# Mutating a minibinder against a YlxR domain-containing protein

The target is a YlxR domain-containing protein from the Terrabacteria group.

Target sequence: MPKPRKIPVRMCVGCRARNDKRNLLRVVRTPEQEVVIDPTGKRAGRGAYLCPRVECLRKAVKSRALERALGVAVSPEVLERLEASFNQEGNHE

Starting minibinder: SLRRLIKIFFRREERVVRMFLRGESFDSVRREFLKLRRVYLRIMRLYKRLPEKDSEIDHLVVGAKNNFFDAADSLLRRFGVDLYLNQ

This is the structural model for those sequences.
Amino acid sequence: MPKPRKIPVRMCVGCRARNDKRNLLRVVRTPEQEVVIDPTGKRAGRGAYLCPRVECLRKAVKSRALERALGVAVSPEVLERLEASFNQEGNHE
Amino acid sequence: SLRRLIKIFFRREERVVRMFLRGESFDSVRREFLKLRRVYLRIMRLYKRLPEKDSEIDHLVVGAKNNFFDAADSLLRRFGVDLYLNQ
């Protein structure tokens, strides 16, 4: 009889909190080298997880944790695009 | 060193991702994933022994851990095989 599957836990690269991966937003570097939000967690590529709060995104960029997790620099233009996406994904302002 | 192992981890992870996306056989992808798992386990063993935590190393290890389990999730979804650490 197979073991019951538990929801996988991941760690936010901004604040280091552990959470169900369903409660985190995944940012992925695609094989085409684009950095995008992956809402389903199924996009192929090297990824990083963040709390759905723009503060965690900003902390991860400032500390270079996101750059290190993705293996690619996060330019100011990419950060601005991600911030806009976090506001849409993380809340309904 | 730990930094070198982490670089090796991400090179192998990229290879596994490329093979997975190209639709390579289960046996080929599994073989490469098991090499990745071996590197991951060595990273975690060395990381646990560190007396002090370097912020840069911590960020890299978190990244390796997250991506290792994402790769295992992808293989489970496509091939139905649990290649986590409990095999």
């Amino acid at each position: 009889m197979p073991k019951p599957r538990k929801i996988p836990v991941r760690m936010c690269v901004g604040c280091r909190a552990r959470n169900d991966k369903r409660n985190l937003l995944r940012v992925v570097r695609t094989p085409e080298q684009e950095v995008v939000i992956d809402p389903t967690g199924k996009r192929a590529g090297r990824g990083a997880y963040l709390c759905p709060r723009v503060e965690c995104l900003r902390k991860a960029v400032k500390s270079r944790a996101l750059e290190r997790a993705l293996g690619v620099a996060v330019s100011p233009e990419v950060l601005e695009r991600l911030e806009a996406s976090f506001n849409q994904e993380g809340n309904h302002e | 060193s730990l930094r070198r192992l982490i670089k090796i981890f991400f090179r192998r992870e990229e290879r596994v991702v490329r093979m997975f996306l190209r639709g390579e056989s289960f046996d080929s992808v599994r073989r490469e994933f098991l090499k990745l798992r071996r590197v991951y386990l060595r990273i975690m063993r060395l990381y646990k022994r560190l007396p002090e935590k370097d912020s840069e190393i911590d960020h890299l290890v978190v990244g390796a851990k997250n991506n290792f389990f994402d790769a295992a999730d992808s293989l489970l979804r496509r091939f139905g095989v649990d290649l986590y650490l409990n095999q």

All structures and binding changes here are computed rather than measured, reflecting how a model judges each variant's interface.

1. With the starting design as the current lead, the binder mutation N67R ranks worse. N67, on helix 3, rests against target R46 and hydrogen-bonds to the backbone of target G47. The variant has no reliable pose, but arginine is probably too long to reproduce that bond, and it brings a positive charge close to R46. The asparagine stays.

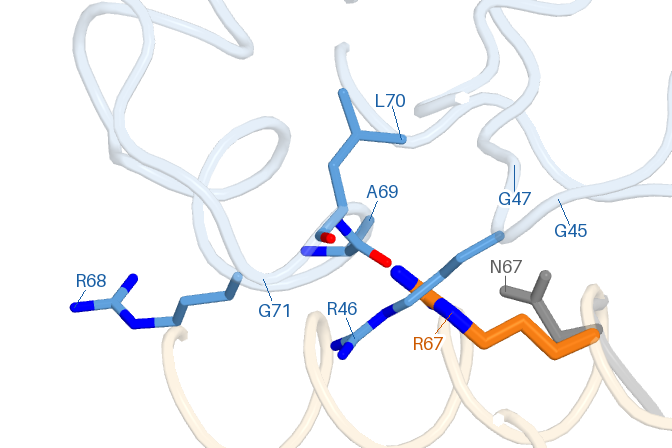
N67R is overlaid on the earlier pose near target R46 and G47, with the old side chain in gray, the new one in orange and target residues in blue. The close-ups each come from a single predicted structure, whose polar contacts are dashed; the text goes by what most predictions agree on, which may be fewer bonds.

2. E13F, on helix 1, and D82F, in the binder's tail, are together predicted to be very damaging. E13 only grazes target G45 and R46, as D82 does target R5, and the variant cannot be placed with confidence. Such light contacts do not explain the loss, although removing acids near arginines may weaken electrostatic attraction.

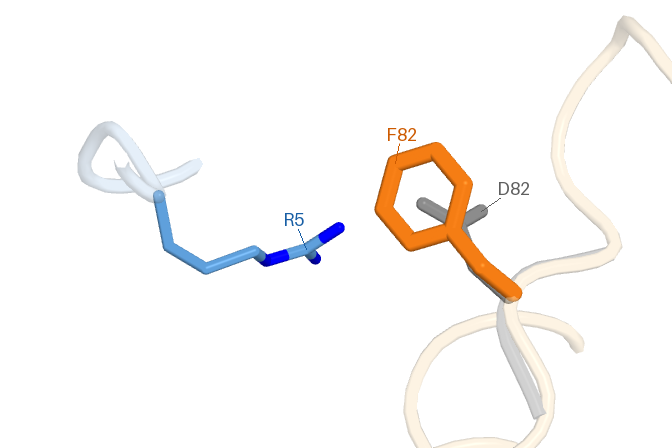
D82F is overlaid on the earlier pose beside target R5.

3. D70P ranks far worse. From helix 3, D70 forms salt bridges with target R10 and R26, and both packs against and hydrogen-bonds to target Y49. No trustworthy pose emerges for the variant. Proline cannot supply the charge and also lacks the backbone NH that a helix needs, so the damage may involve both the interface and the fold.

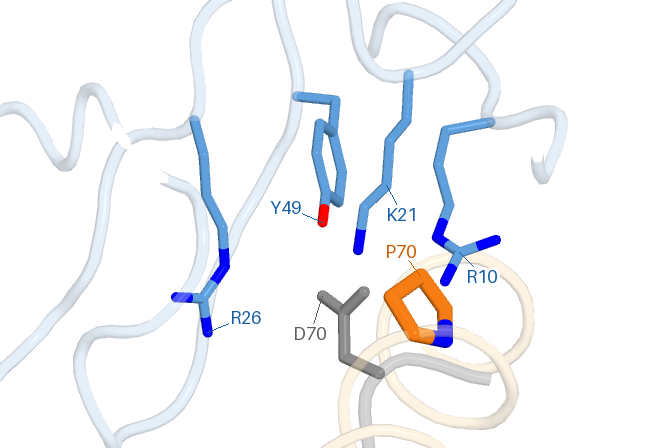
D70P is shown on the earlier pose among target R10, K21, R26 and Y49.

4. The helix 3 pair D73P and R77Y is predicted to be very harmful. D73 makes salt bridges with target R10 and K21, while R77 lies against target K42, close to the like charge of K21. The variant's placement is uncertain. Any relief from neutralizing R77 is plausibly outweighed by trading a paired acid for a helix breaker, but this round does not separate the effects.

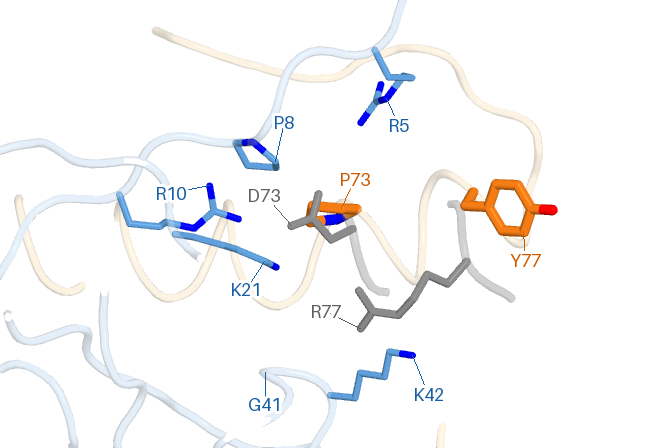
D73P and R77Y are laid onto the earlier pose near target R10, K21 and K42.

5. Combining E13V with N67T gives a variant that ranks far worse. It has no dependable pose, so only the old contacts offer clues: binder E13 and N67 both sit by target R46, and N67 bonds to the backbone of target G47. Threonine may be too short for that bond, and both new residues are beta-branched, which helices tend to disfavor.

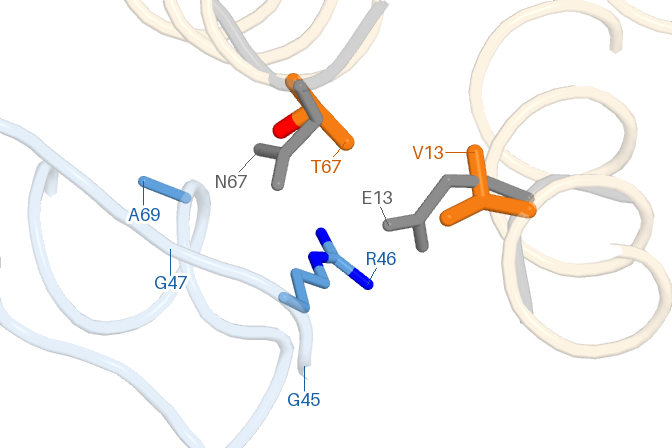
E13V and N67T appear on the earlier pose beside target G45, R46 and G47.

6. H59Y with V62Y, both on helix 3, is predicted to be tolerated, with no clear gain. H59 touches target A65 and R68 and hydrogen-bonds to R68. Y59 keeps A65 but turns to target V13 and R16, packing against them and hydrogen-bonding to R16 and the V13 backbone. Y62 meets target M11 as the valine does, and binder V17 picks up target G45. The exchange appears even, and the starting design remains the current lead.

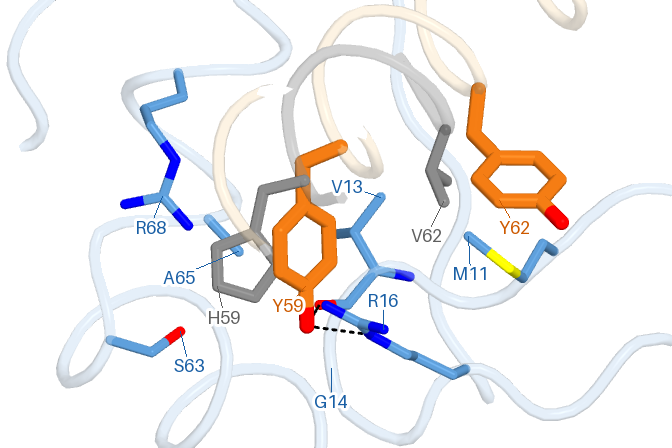
H59Y and V62Y are shown with target M11, V13, R16, A65 and R68.

7. E13L together with L60H ranks far worse. L60, on helix 3, leans on target R68, and histidine may be a poorer partner for the aliphatic stretch of that arginine. With no convincing pose for the variant, and with binder E13 changed too, the cause remains open.

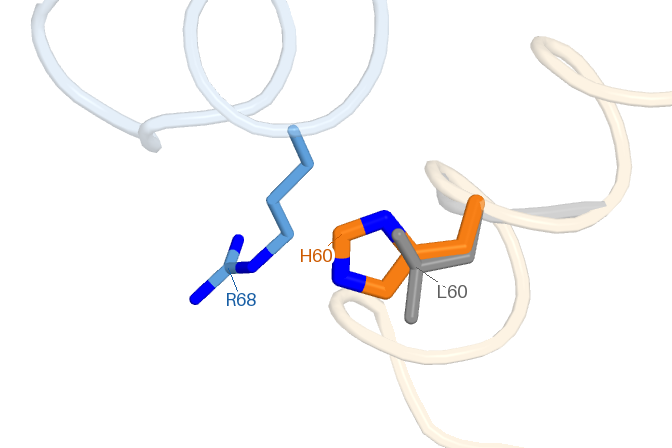
L60H is overlaid on the earlier pose next to target R68.

8. On helix 1, F10Y plus E13L is predicted to be strongly damaging. F10 packs against target R46, which E13 also brushes, and the variant's contacts cannot be read reliably. The added hydroxyl may fit poorly. However, every variant lacking E13 has fallen far behind, which suggests that this acid matters, although none changes it alone.

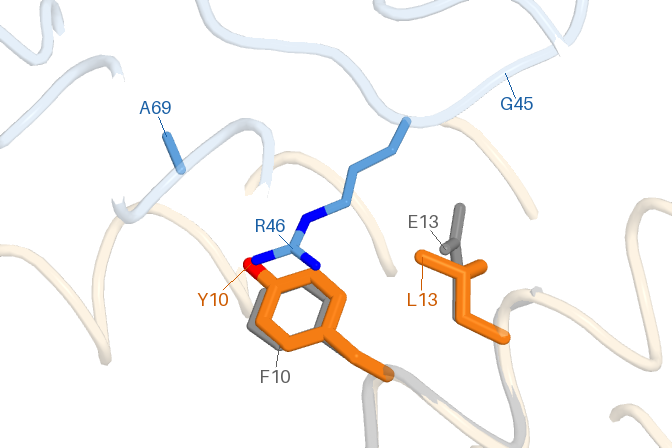
F10Y and E13L are shown on the earlier pose near target G45, R46 and A69.

9. F69G ranks far better. The phenylalanine on helix 3 hardly reaches target R10, whereas G69 hydrogen-bonds to it through the backbone. Glycine usually costs helix stability, but removing the ring may let R10 settle closer to a helix that already engages it through N66, D70 and D73. This variant becomes the current lead.

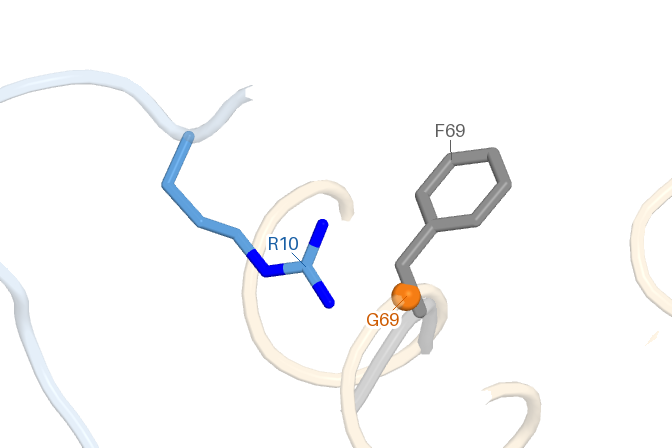
F69G is shown beside target R10.

10. S55W and E56T, early in helix 3, are jointly predicted to be very harmful. Position 55 swaps a glancing contact with target R68 for an equally faint one with target R16. T56 gives up the glutamate's packing against R68, and binder H59 also loses its packing and hydrogen bond there. The likely problem is that R68 is released with little in return.

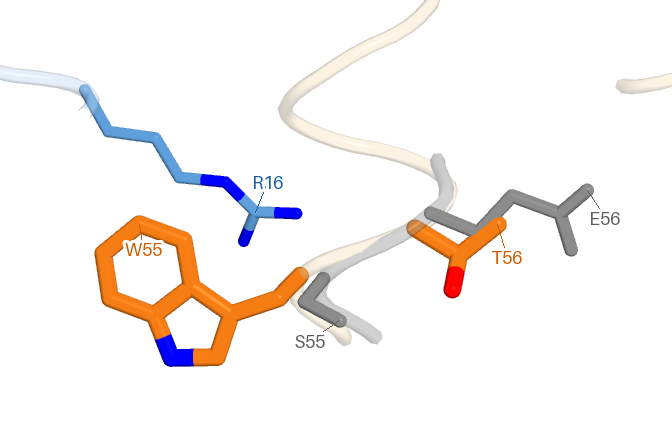
S55W and E56T are shown near target R16, with the old binder laid onto the new pose.

11. F10D ranks far below the current lead. It removes the helix 1 ring that lies against target R46, and the variant finds no well-defined pose. An acid beside an arginine can look attractive, but this site seems to need a broad packing surface that a short carboxylate cannot offer.

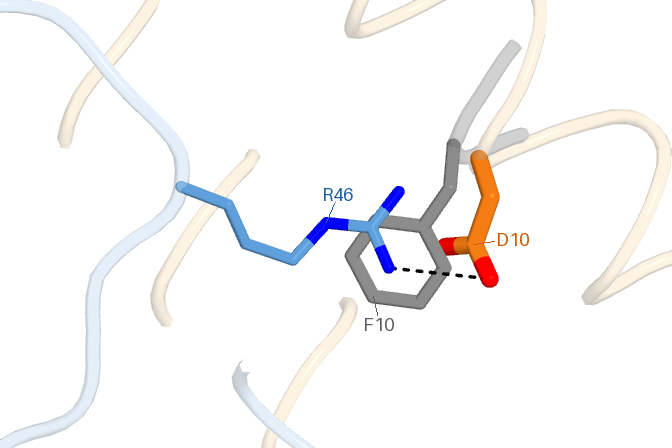
F10D is shown next to target R46.

12. Introducing S55D and H59D on helix 3 is predicted to be advantageous. S55 only skims target R68, whereas D55 forms a salt bridge with target R16 and bonds to it through its own backbone. D59 loses the histidine's contact with target S63 but still packs against A65 and R68, and now makes salt bridges with R16 and R68. Binder D58 also gains packing and a salt bridge with R16. Acids appear to suit this basic patch, and both mutations join F69G in the current lead.

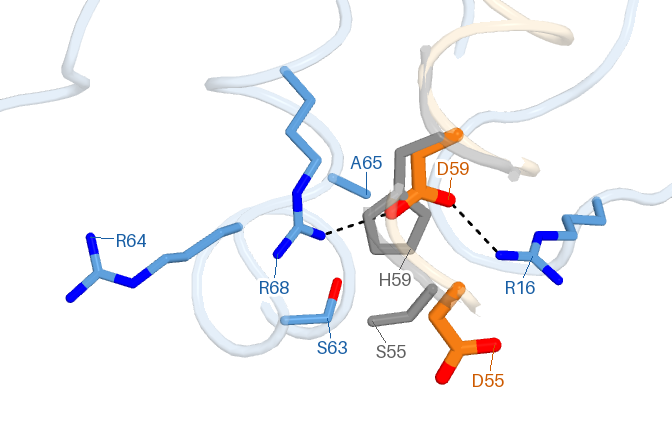
S55D and H59D are shown with target R16, S63, A65 and R68.

13. N67S is predicted to be highly damaging. Serine keeps only marginal contact with target R46 and G47, losing the asparagine's packing and its hydrogen bond to the G47 backbone. Because the mutation is made alone, it suggests that a polar group is not enough here without the reach to meet the target.

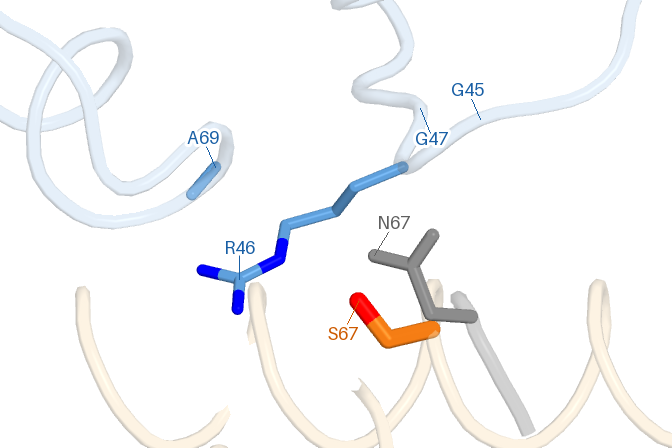
N67S is shown near target G45, R46 and G47.

14. Q87E, at the binder's C-terminus, is predicted to be harmless but brings no benefit. Neither side chain holds a lasting contact with the target, so the extra negative charge presumably lacks a partner. The mutation is not carried forward.

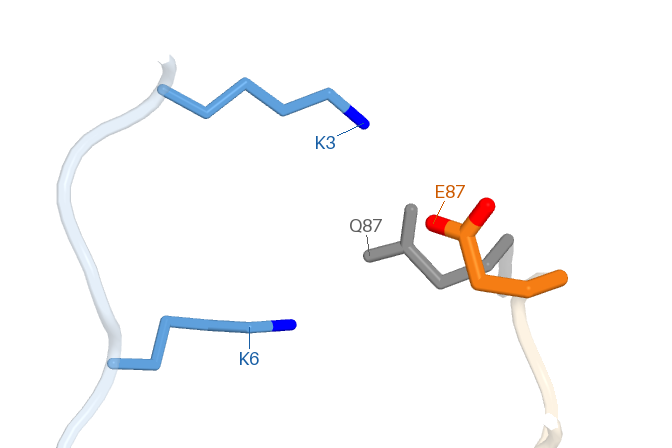
Q87E is shown with target K3 and K6.

15. With D59Q and N66F, the design ranks far worse. In the current lead, D59 pairs with target R16 and R68, while N66, also on helix 3, fits against target R10 and Y49 and hydrogen-bonds to the backbone of target M11. The new pose is unreliable. Glutamine removes the charge, and phenylalanine adds bulk while being unable to make the side-chain bond, so either could be responsible.

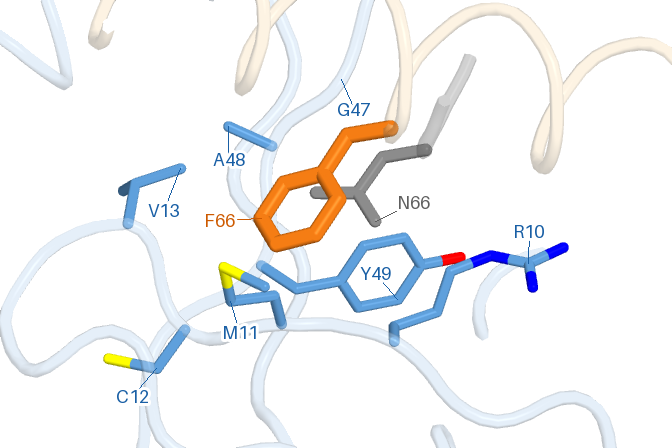
N66F is shown among target R10, M11 and Y49.

16. D58T with V62I, on helix 3, is predicted to be helpful. T58 still packs against target R16, though it forfeits the salt bridge. I62 keeps the valine's contact with target M11 and extends to R16. Since binder D55 and D59 already pair with that arginine, extra nonpolar packing may be worth more than another acid. Neither mutation is tested alone, and both enter the current lead.

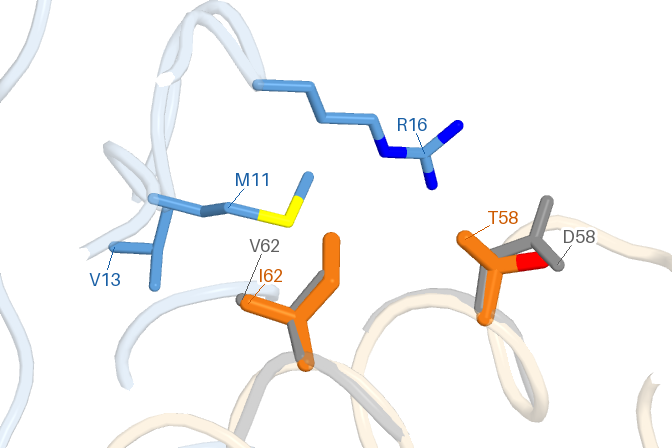
D58T and V62I are shown with target M11, V13 and R16.

17. N67E ranks far worse. Glutamate packs against target R46 and G47 and retains a hydrogen bond to the G47 backbone. Elsewhere, binder D70 gains a salt bridge with target K21, and binder L76 meets target R5. These contacts do not explain the drop, though a longer, charged side chain may be costly to bury against backbone. N67 is kept.

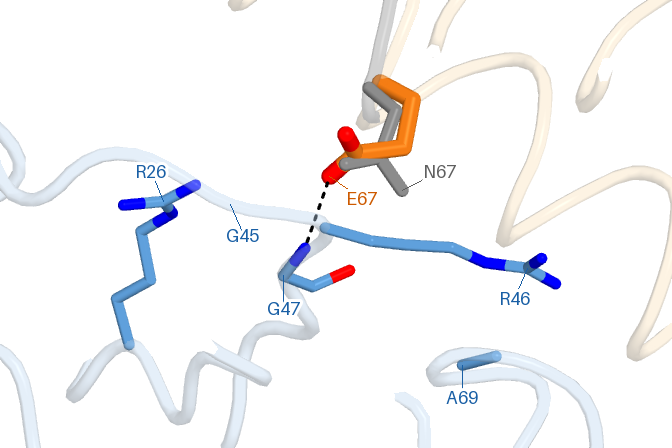
N67E is shown near target R26, R46 and G47.

18. K65M on helix 3 and Y84Q in the tail rank about level with the current lead. Methionine removes a positive charge near target R18 and packs against target M11, and binder D70 gains a salt bridge with target K21. Position 84 has no stable contact before or after. The apparent local gains bring no predicted advantage, and neither mutation is adopted.

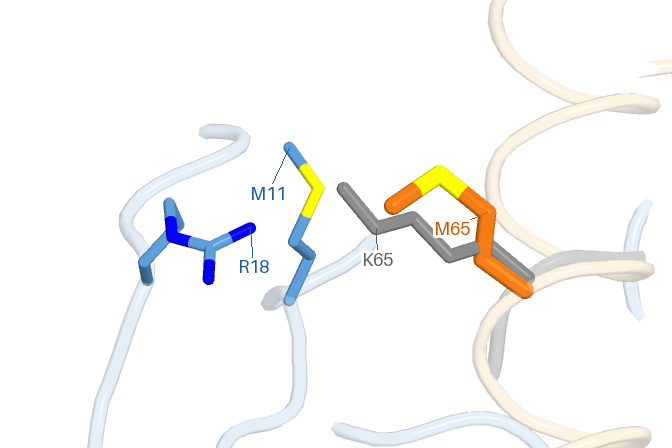
K65M is shown with target M11 and R18.

The best design overall comes from round 16 and carries S55D, D58T, H59D, V62I and F69G. It ranks far better than the start, and its interface is predicted with confidence.

Final minibinder: SLRRLIKIFFRREERVVRMFLRGESFDSVRREFLKLRRVYLRIMRLYKRLPEKDDEITDLVIGAKNNFGDAADSLLRRFGVDLYLNQ

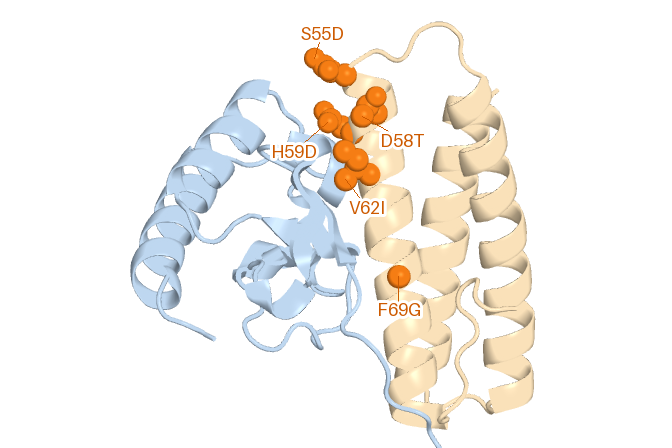
The final complex has the target in pale blue and the binder in pale orange, with side chains that differ from the start as orange spheres.

Against this target, the predictions favor a helix 3 that places acids directly opposite basic side chains. Binder D55 and D59 meet target R16, with D59 also reaching R68, while binder D70 and D73 share target R10 and pair with R26 and K21, respectively. Between these patches, the neutral amides of binder N66 and N67 bond to target backbone. Position 67 is especially selective, since arginine, serine and glutamate each rank worse on their own.

Around this polar core, the favored design packs binder F10 against target R46, L21 against A44, E56 and L60 against R68, T58 against R16, and I62 against M11 and R16. At binder position 69, glycine is strongly preferred to phenylalanine. The predictions argue against prolines in helix 3, an acid at position 10 and mutations that release target R68 without a replacement contact. More tentatively, they favor keeping binder E13 and N66, and they show no gain from adding charge at the free C-terminus.